Interviewer: The target is thioredoxin: MVEIFGFEGYNCKYCQNAKRLCEARKIPYIYIPVNDGVDENGRPVKIDSIIADIQDRAGVEVIATMPQIFYDGDYIGGFDEFRSFVVKNKING

The starting binder is a nanobody, numbered sequentially rather than by an antibody scheme: QVQLVETGGGLVQAGGSLRLSCAASGNIFSIEIMGWYRQAPGKQRELVAAIYSSGTTAYADSVQGRFTISRDNAKNAVYLQMNSLTPEDTAVYFCNAYARGAGPGGTRDYYWGQGTQVTVSS

Predicted complex (target, then binder):
């Protein structure tokens, strides 16, 4: 199962690409928004507890990009890492 | 605030069944996603099953066909029916919810229960 952490109500091309890849290959996934809307400048208002959970699970100090993707509990990375992982390991639903 | 309480864990022999329950309480506007995670000693926490408010579900491959997640929206509760248990299912099981608190200052957040131990003996 895939966990996709990404933005909601904000244009995130790679977040949408991750969902589409899962749908095309019939990979079971959930999408977990990491923000509670956007601020007056259109920037996502990040949910600190979710960001901290990702940092802890991934073993990283900084999350610079979205999405952040886990497969069966293991940290994969962003969309490029996920696409490569899916192709290399021949993951399908 | 939203609070989650799990029940139904325990010791069971291999091949047996358990039903986990989790009730959300507090000042709740909506609960979009509920799920069950598990963590075995020395392993990372993994998502076992999730259910959207719509009733759409997702399962980990390791539990597909053995576990069933269900949801009672009126009670703000989620259940995990676990059948054909094996020692590899031994873990602490955590209830999780993506929810919004009620009221004008209510925000969306990711809430966790305290966990309930499931032990499957061979």
């Amino acid at each position: 199962m895939v966990e996709i952490f990404g933005f909601e109500g904000y244009n995130c091309k790679y977040c949408q690409n991750a969902k589409r890849l899962c749908e095309a290959r019939k990979i079971p996934y959930i999408y977990i928004p990491v923000n509670d809307g956007v601020d007056e400048n259109g920037r996502p208002v990040k949910i600190d507890s979710i960001i901290a959970d990702i940092q802890d699970r991934a073993g990283v100090e900084v999350i610079a990009t979205m999405p952040q993707i886990f497969y069966d509990g293991d940290y994969i990375g962003g969309f490029d890492e996920f696409r490569s992982f899916v192709v290399k390991n021949k993951i399908n639903g | 605030q939203v609070q989650l309480v799990e029940t139904g864990g325990g010791l069971v022999q291999a091949g047996g069944s358990l039903r986990l329950s989790c009730a959300a309480s507090g000042n709740i506007f909506s609960i979009e996603i509920m799920g069950w995670y598990r963590q075995a000693p020395g392993k990372q926490r993994e998502l076992v099953a999730a259910i959207y408010s719509s009733g759409t579900t997702a399962y980990a491959d390791s539990v597909q066909g053995r576990f069933t997640i269900s949801r009672d929206n009126a009670k703000n509760a989620v259940y995990l029916q676990m059948n054909s248990l094996t020692p590899e299912d031994t873990a602490v099981y955590f209830c999780n919810a993506y929810a919004r608190g009620a009221g004008p200052g209510g925000t969306r957040d990711y809430y966790w229960g305290q966990g309930t131990q499931v032990t499957v003996s061979s």

Designer: The structures are computed, so every binding effect is a prediction, not a measurement.

Interviewer: Binder Ile33 grazes target Tyr31, binder Tyr52 meets target Ile30 and the Tyr31 backbone, and binder Tyr98 rests on target Pro33 and Ile50. What do Ile33Phe, Tyr52Met and Tyr98Ile together do to binding?

Designer: Predicted binding is about unchanged, so the start remains the running best. Phe33 and Met52 lie against target Ile30, but the backbone hydrogen bond from position 52 goes and Ile98 makes little contact. Gains, including some at binder Arg108, may offset the losses.

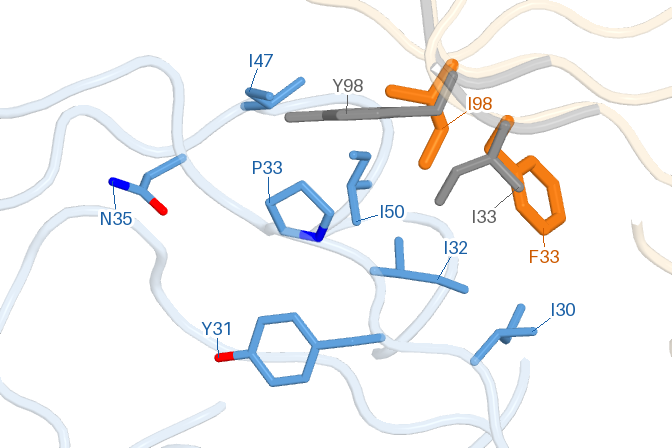
Tyr98Ile and Ile33Phe near target Ile30 and Pro33, with old side chains gray, new ones orange and target residues blue. Here and below, any dashes link polar atoms that lie close in one sampled model; only those that persist from model to model count as bonds in the text.

Interviewer: Binder Tyr59 brushes target Met1 and Pro28. With Tyr59Asn, plus Tyr98Glu beside target Pro33 and Ile50, is the binder less sticky?

Designer: Yes, it is predicted to be far less sticky, with no reliable bound arrangement. A charge against nonpolar residues may be costly, though the swaps aren't separated.

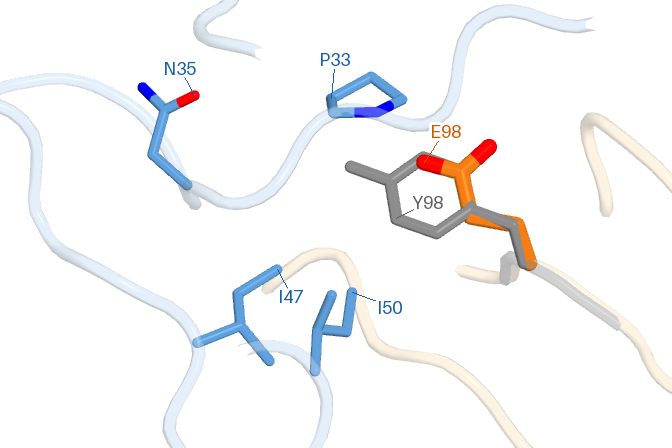
Tyr98Glu overlaid on the earlier pose, near target Pro33 and Ile50.

Interviewer: Does Tyr98Arg alone, at that same patch, compromise recognition?

Designer: Yes, predicted recognition suffers badly, and no convincing pose emerges. Arginine's charged tip probably substitutes poorly for a ring lying against proline and isoleucine.

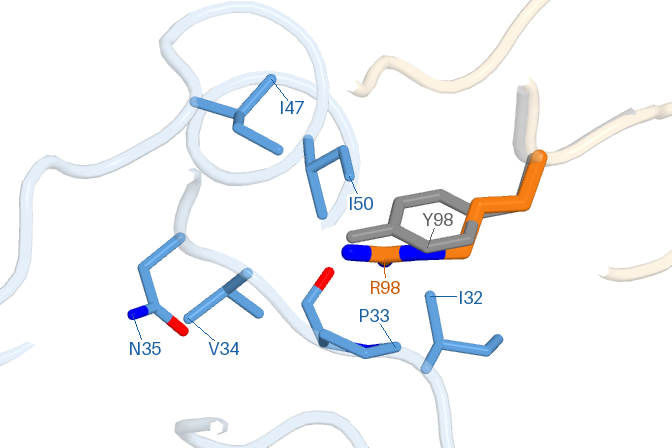
Tyr98Arg overlaid on the earlier pose, near target Ile32, Pro33 and Ile50.

Interviewer: Binder Tyr110 lies against target Ile32 and Ile50. Would a Tyr110Val mutant lose grip?

Designer: No, its predicted grip tightens greatly, making it the running best. Val110 sits against target Ser49 and Ile50, binder Tyr98 moves from target Pro33 to Ile32, and binder Arg108 gains target Pro33 and the Asn35 backbone. The smaller side chain may let its neighbours settle better.

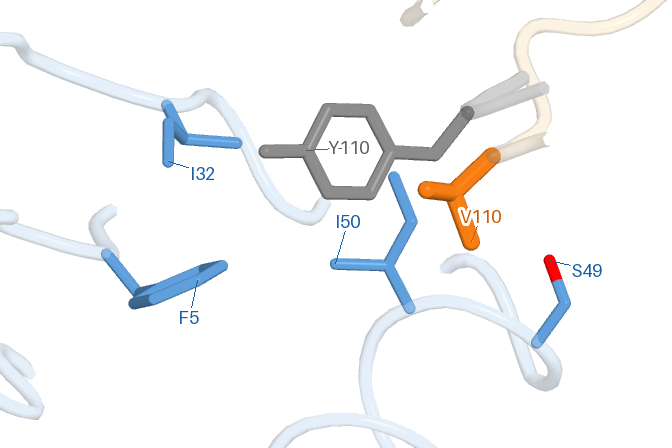
Tyr110Val beside target Ile32, Ser49 and Ile50.

Interviewer: Binder Ala50 contacts target Ile30, and binder Tyr59 skims target Met1 and Pro28. What follows from Ala50Tyr with Tyr59Val?

Designer: Modelled binding becomes much weaker. Tyr50 still meets target Ile30, but binder Leu47 no longer does, and binder Arg108 loses its backbone hydrogen bond to target Asp36. Crowding at position 50 is plausible, though Val59 may contribute.

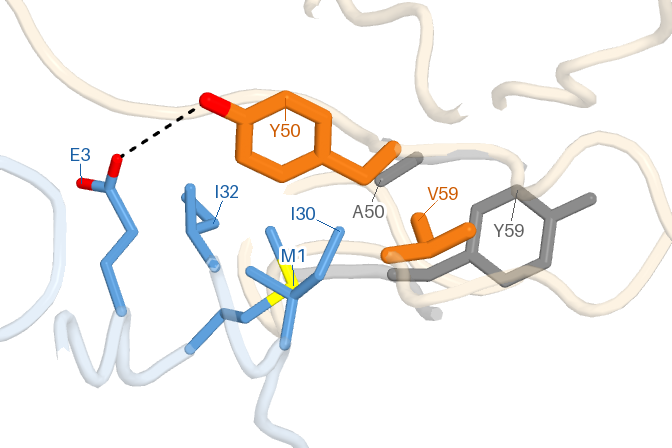
Ala50Tyr and Tyr59Val near target Met1 and Ile30.

Interviewer: With only Tyr59Phe at that light contact, is the binder less sticky?

Designer: Yes, it is expected to be less sticky. The ring still brushes target Met1 and Pro28, while binder Arg45 now lies near target Arg57. Those like charges may repel, but the contacts don't explain how losing a hydroxyl brings them together.

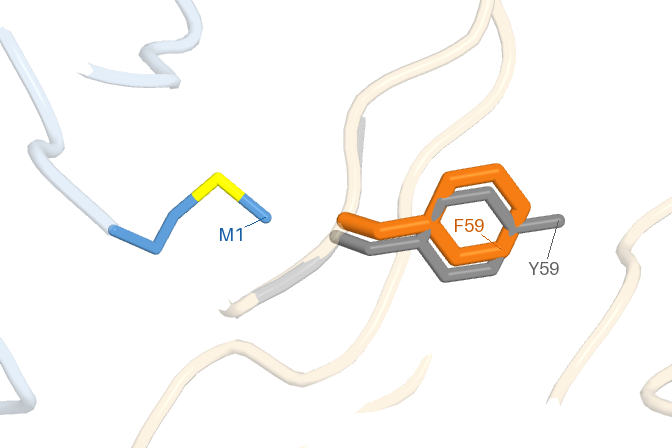
Tyr59Phe beside target Met1.

Interviewer: Binder Arg108 forms a salt bridge with target Glu8 and contacts Pro33, Asn35, Asp36 and Ile47. Binder Asp109 hydrogen-bonds to target Ser49, while binder Ser54 has no steady partner. Do Ser54Asn, Arg108Lys and Asp109Ala compromise recognition?

Designer: Yes, severely, according to the prediction. Without a dependable pose, the loss can't be traced to any one swap.

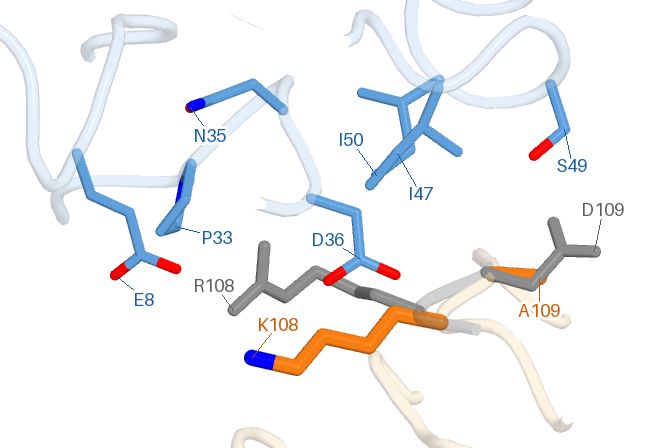
Arg108Lys and Asp109Ala overlaid on the earlier pose, near target Glu8, Asp36 and Ser49.

Interviewer: Binder Gly106 grazes target Asp36. Would Gly106Asn, together with Ala50Leu at the target Ile30 contact, loosen the grip?

Designer: Yes, the computed grip loosens sharply, leaving no trustworthy pose. Position 50 may again lack room for bulk, but this mutant doesn't isolate it either.

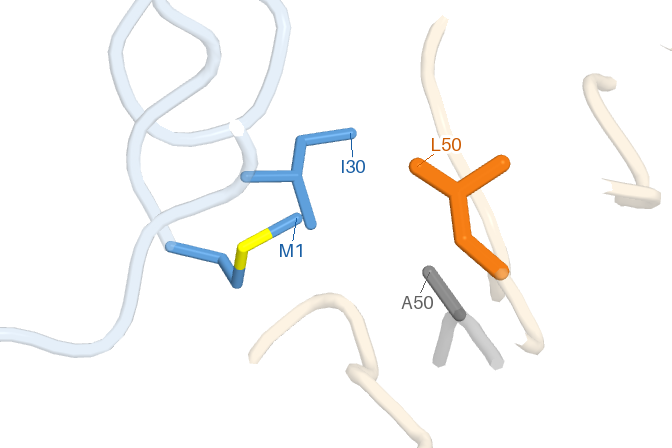
Ala50Leu near target Met1 and Ile30.

Interviewer: Binder Arg100 and Arg108 pair with target Asp36 and Glu8 respectively, and binder Tyr52 holds target Ile30 and Tyr31. How do Tyr52Trp, Arg100Thr and Arg108Asn affect binding?

Designer: Predicted binding is far weaker, and the binder has no clear placement. Removing two salt bridges while enlarging a packed ring may be too much at once.

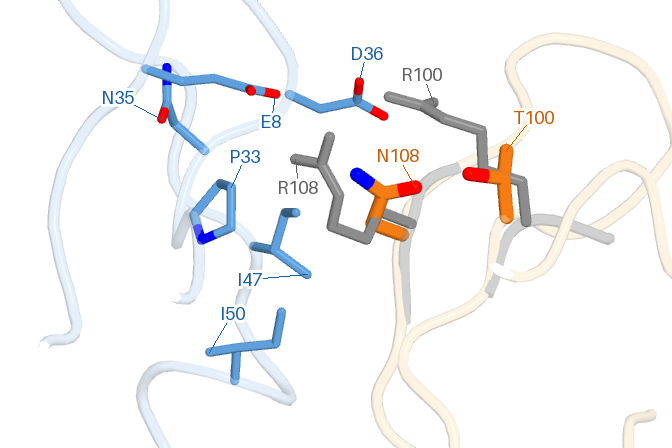
Arg108Asn and Arg100Thr overlaid on the earlier pose, near target Glu8 and Asp36.

Interviewer: Binder Ile33 skims target Tyr31, and binder Val110 meets target Ser49 and Ile50. Is a mutant with Ile33Phe and Val110His less sticky?

Designer: Yes, far less sticky in the model. The pose shifts: His110 reaches target Glu3, Ile30 and Ile32, and Phe33 also meets Ile32. Binder Ala50, Ala58 and Tyr98 each lose a contact, so the new interactions seem to come at the expense of existing packing.

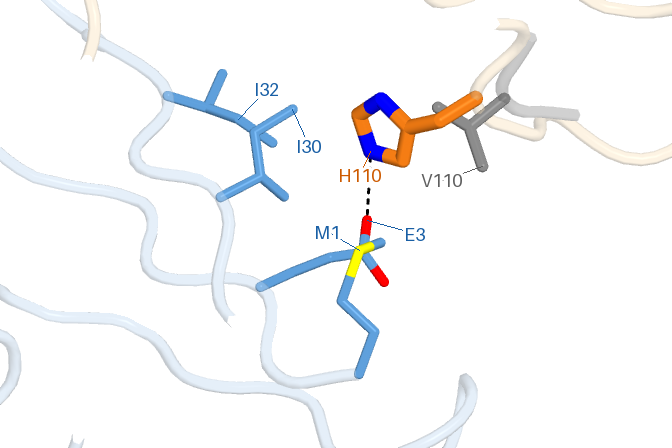
Val110His near target Glu3, Ile30 and Ile32, with the old binder overlaid on the new pose.

Interviewer: Does Arg100Gln, at the salt bridge to target Asp36, compromise recognition?

Designer: No, predicted recognition is about the same, and the running best stands. Gln100 has no steady partner, but binder Arg45 gains a salt bridge with target Asp53, which may compensate.

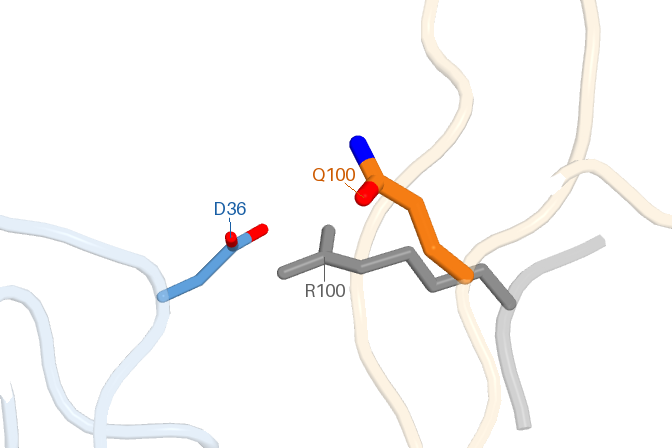
Arg100Gln beside target Asp36.

Interviewer: Would Arg108Trp and Asp109Gln, replacing the partners of target Glu8 and Ser49, cost the binder grip?

Designer: No, the modelled grip tightens, and both join Val110 in the running best. Trp108 lies against target Pro33, Asp36 and Ile47 and hydrogen-bonds to the Pro33 backbone, while Gln109 only brushes target Ser49 and Ile50. The broad ring may make up for the lost salt bridge, though either swap could supply the gain.

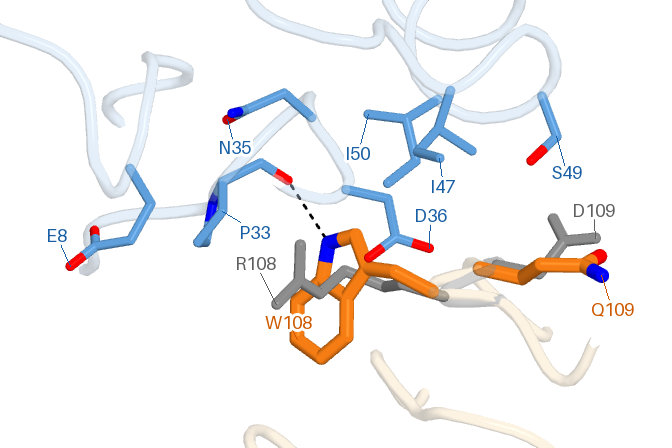
Arg108Trp and Asp109Gln near target Pro33, Asp36, Ile47 and Ser49.

Interviewer: What does Trp108Lys do to binding, replacing that ring against target Pro33, Asp36 and Ile47?

Designer: Binding is predicted to become much weaker, with no settled pose. In this background, a slender lysine apparently can't replace the ring's packing.

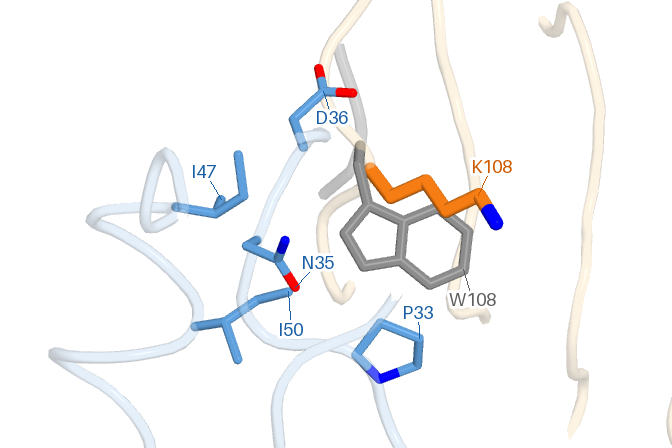
Trp108Lys overlaid on the earlier pose, near target Pro33, Asp36 and Ile47.

Interviewer: Binder Tyr98 rests on target Ile32 and Ile50. Does Tyr98Phe make the binder less sticky?

Designer: Yes, predicted stickiness falls steeply. Phe98 trades target Ile32 for Pro33, which binder Trp108 loses. Target Asp36 gains contacts with binder Thr107 and the Trp108 backbone but loses its salt bridge to binder Arg100. The hydroxyl may help position the ring and the surrounding CDR3 loop.

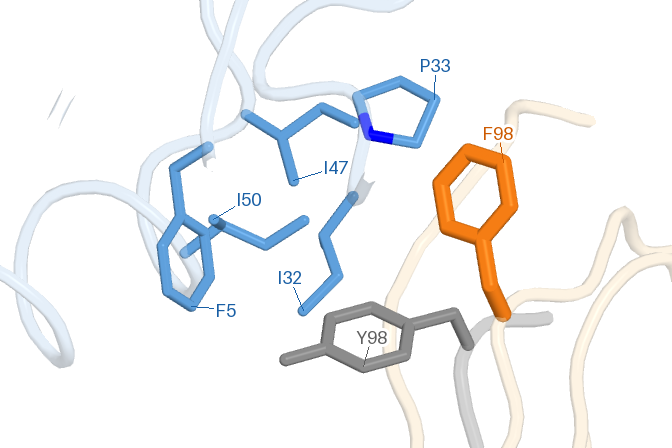
Tyr98Phe among target Ile32, Pro33 and Ile50.

Interviewer: Binder Tyr59 grazes target Met1 and Pro28, binder Trp108 covers target Pro33, and binder Gln109 skims target Ser49 and Ile50. Do Tyr59Phe, Trp108Lys and Gln109Ala compromise recognition?

Designer: Yes, computed recognition is far poorer. Lys108 pairs with target Asp53, Phe59 brushes target Glu8, and Ala109 has no steady contact. Such different partners suggest that the binder sits differently.

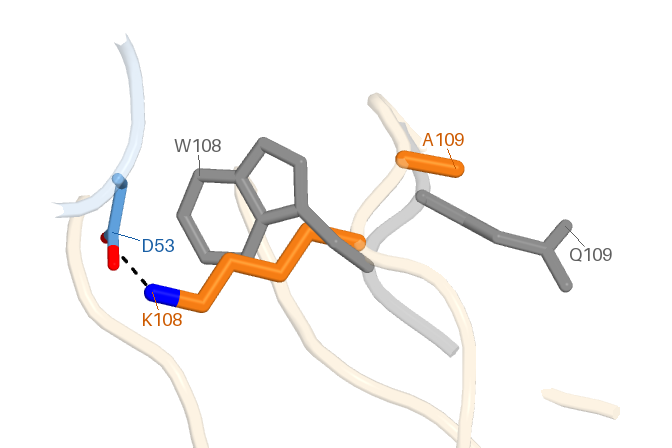
Trp108Lys and Gln109Ala with target Asp53, the old binder overlaid on the new pose.

Interviewer: Would just Tyr59Phe and Trp108Lys, at those same contacts, loosen the grip?

Designer: Yes, the expected grip loosens greatly, and no credible pose appears. That fits the setback each swap gives alone.

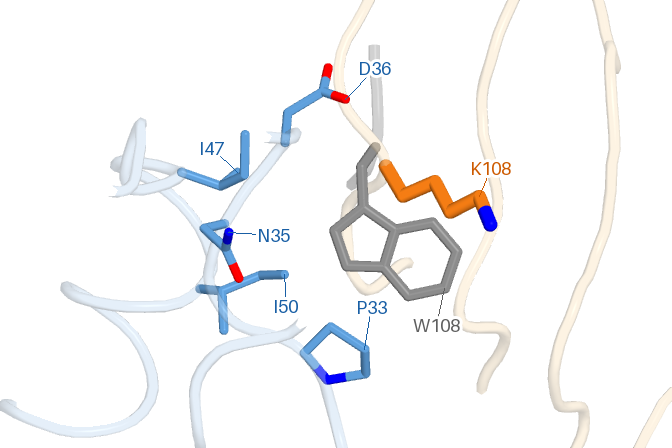
Trp108Lys overlaid on the earlier pose, beside target Pro33, Asn35 and Ile47.

Interviewer: Binder Ile33 skims the target strand from Ile30 to Ile32, binder Tyr52 packs and hydrogen-bonds there, and binder Tyr98 spans target Ile32 and Ile50. What is the effect of Ile33Val, Tyr52Asp and Tyr98Val?

Designer: Predicted binding becomes far weaker, with no reliable placement. Losing two rings and adding a charge probably leaves this nonpolar surface poorly covered.

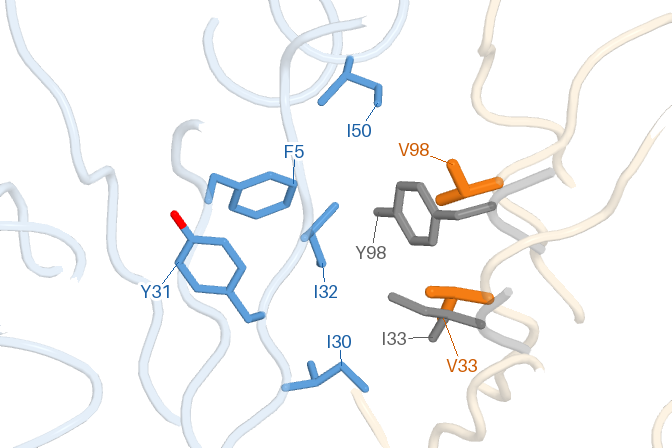
Tyr98Val and Ile33Val near target Ile30, Ile32 and Ile50.

Interviewer: Binder Thr56 has no steady target contact. With Thr56Asp, plus Trp108Lys beside target Pro33 and Gln109Ala beside target Ser49, is the binder less sticky?

Designer: No, it is predicted to be stickier and becomes the running best. Lys108 forms a salt bridge with target Glu8 and lies along Asp36 and Ile47, while Ala109 grazes target Ile47 and Ser49. The binder's Val110 backbone gains a hydrogen bond to target Ser49, and its Trp112 gains one to target Asp53.

Asp56 has no steady partner, so the contacts don't explain its role. The same Lys108 and Ala109 fare badly alongside Ser54Asn or Tyr59Phe, so the credit belongs to the combination.

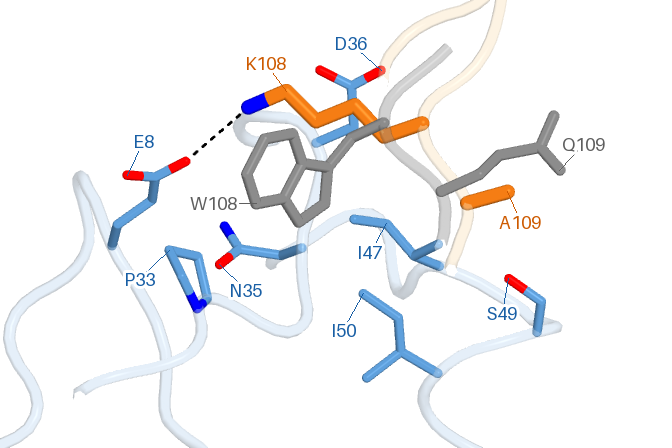
Trp108Lys and Gln109Ala near target Glu8, Asp36, Ile47 and Ser49.

Interviewer: Does Tyr98Trp, at the contact with target Ile32 and Ile50, compromise recognition?

Designer: Yes, predicted recognition declines, so Tyr98 stays. Trp98 keeps both contacts and adds target Ile30, which leaves the loss unexplained. Touching more residues need not mean fitting better.

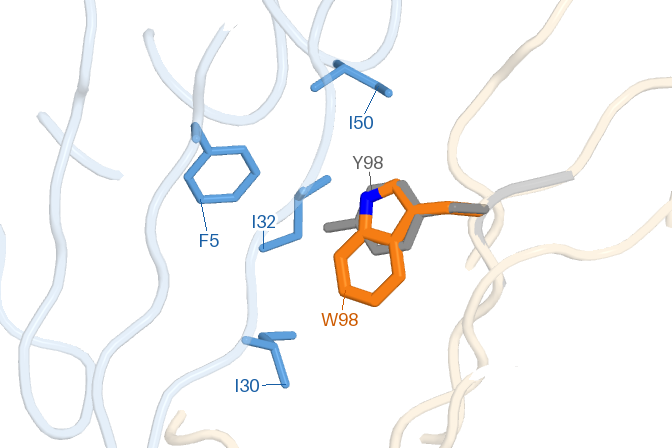
Tyr98Trp among target Ile30, Ile32 and Ile50.

Interviewer: Which design is best overall?

Designer: The mutant carrying Thr56Asp, Arg108Lys, Asp109Ala and Tyr110Val relative to the start. It has a confidently modelled interface and far better predicted binding than the starting binder: QVQLVETGGGLVQAGGSLRLSCAASGNIFSIEIMGWYRQAPGKQRELVAAIYSSGDTAYADSVQGRFTISRDNAKNAVYLQMNSLTPEDTAVYFCNAYARGAGPGGTKAVYWGQGTQVTVSS

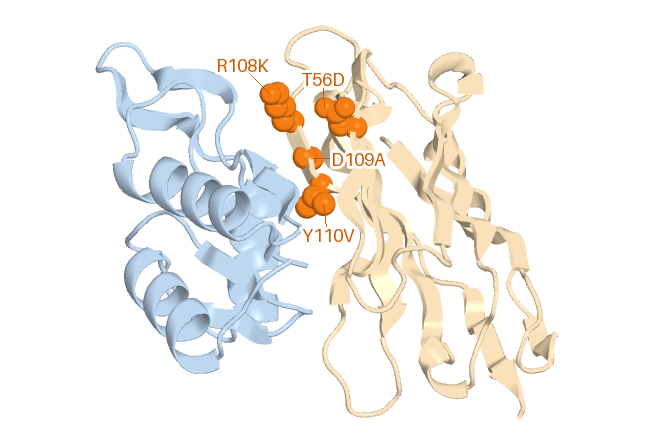
The final complex, with the target pale blue, the binder pale orange and side chains that differ from the start as orange spheres.

Interviewer: What does this target want from a binder?

Designer: The predictions favor closely fitted packing over target Ile30, Ile32 and Ile50. Binder Leu47, Ala50 and Tyr52 cover the first, and Tyr98 spans the other two. Tyrosine at 98 beats phenylalanine, tryptophan and arginine, although isoleucine is tolerated in one combination. Compact valine at 110, against the target helix, gives the clearest single gain.

Polar contacts surround that core: binder Tyr37 with target Glu3, binder Trp112 with target Asp53, and binder Arg100, which appears replaceable, with target Asp36. Position 108 can take tryptophan for packing or a positive side chain reaching target Glu8, but lysine succeeds only alongside binder Asp56 and Ala109.

The predictions argue against charge at binder position 98 and against replacing Tyr59, however light its contact. Less certainly, because those swaps come with others, they also disfavor bulk at 50 and histidine at 110.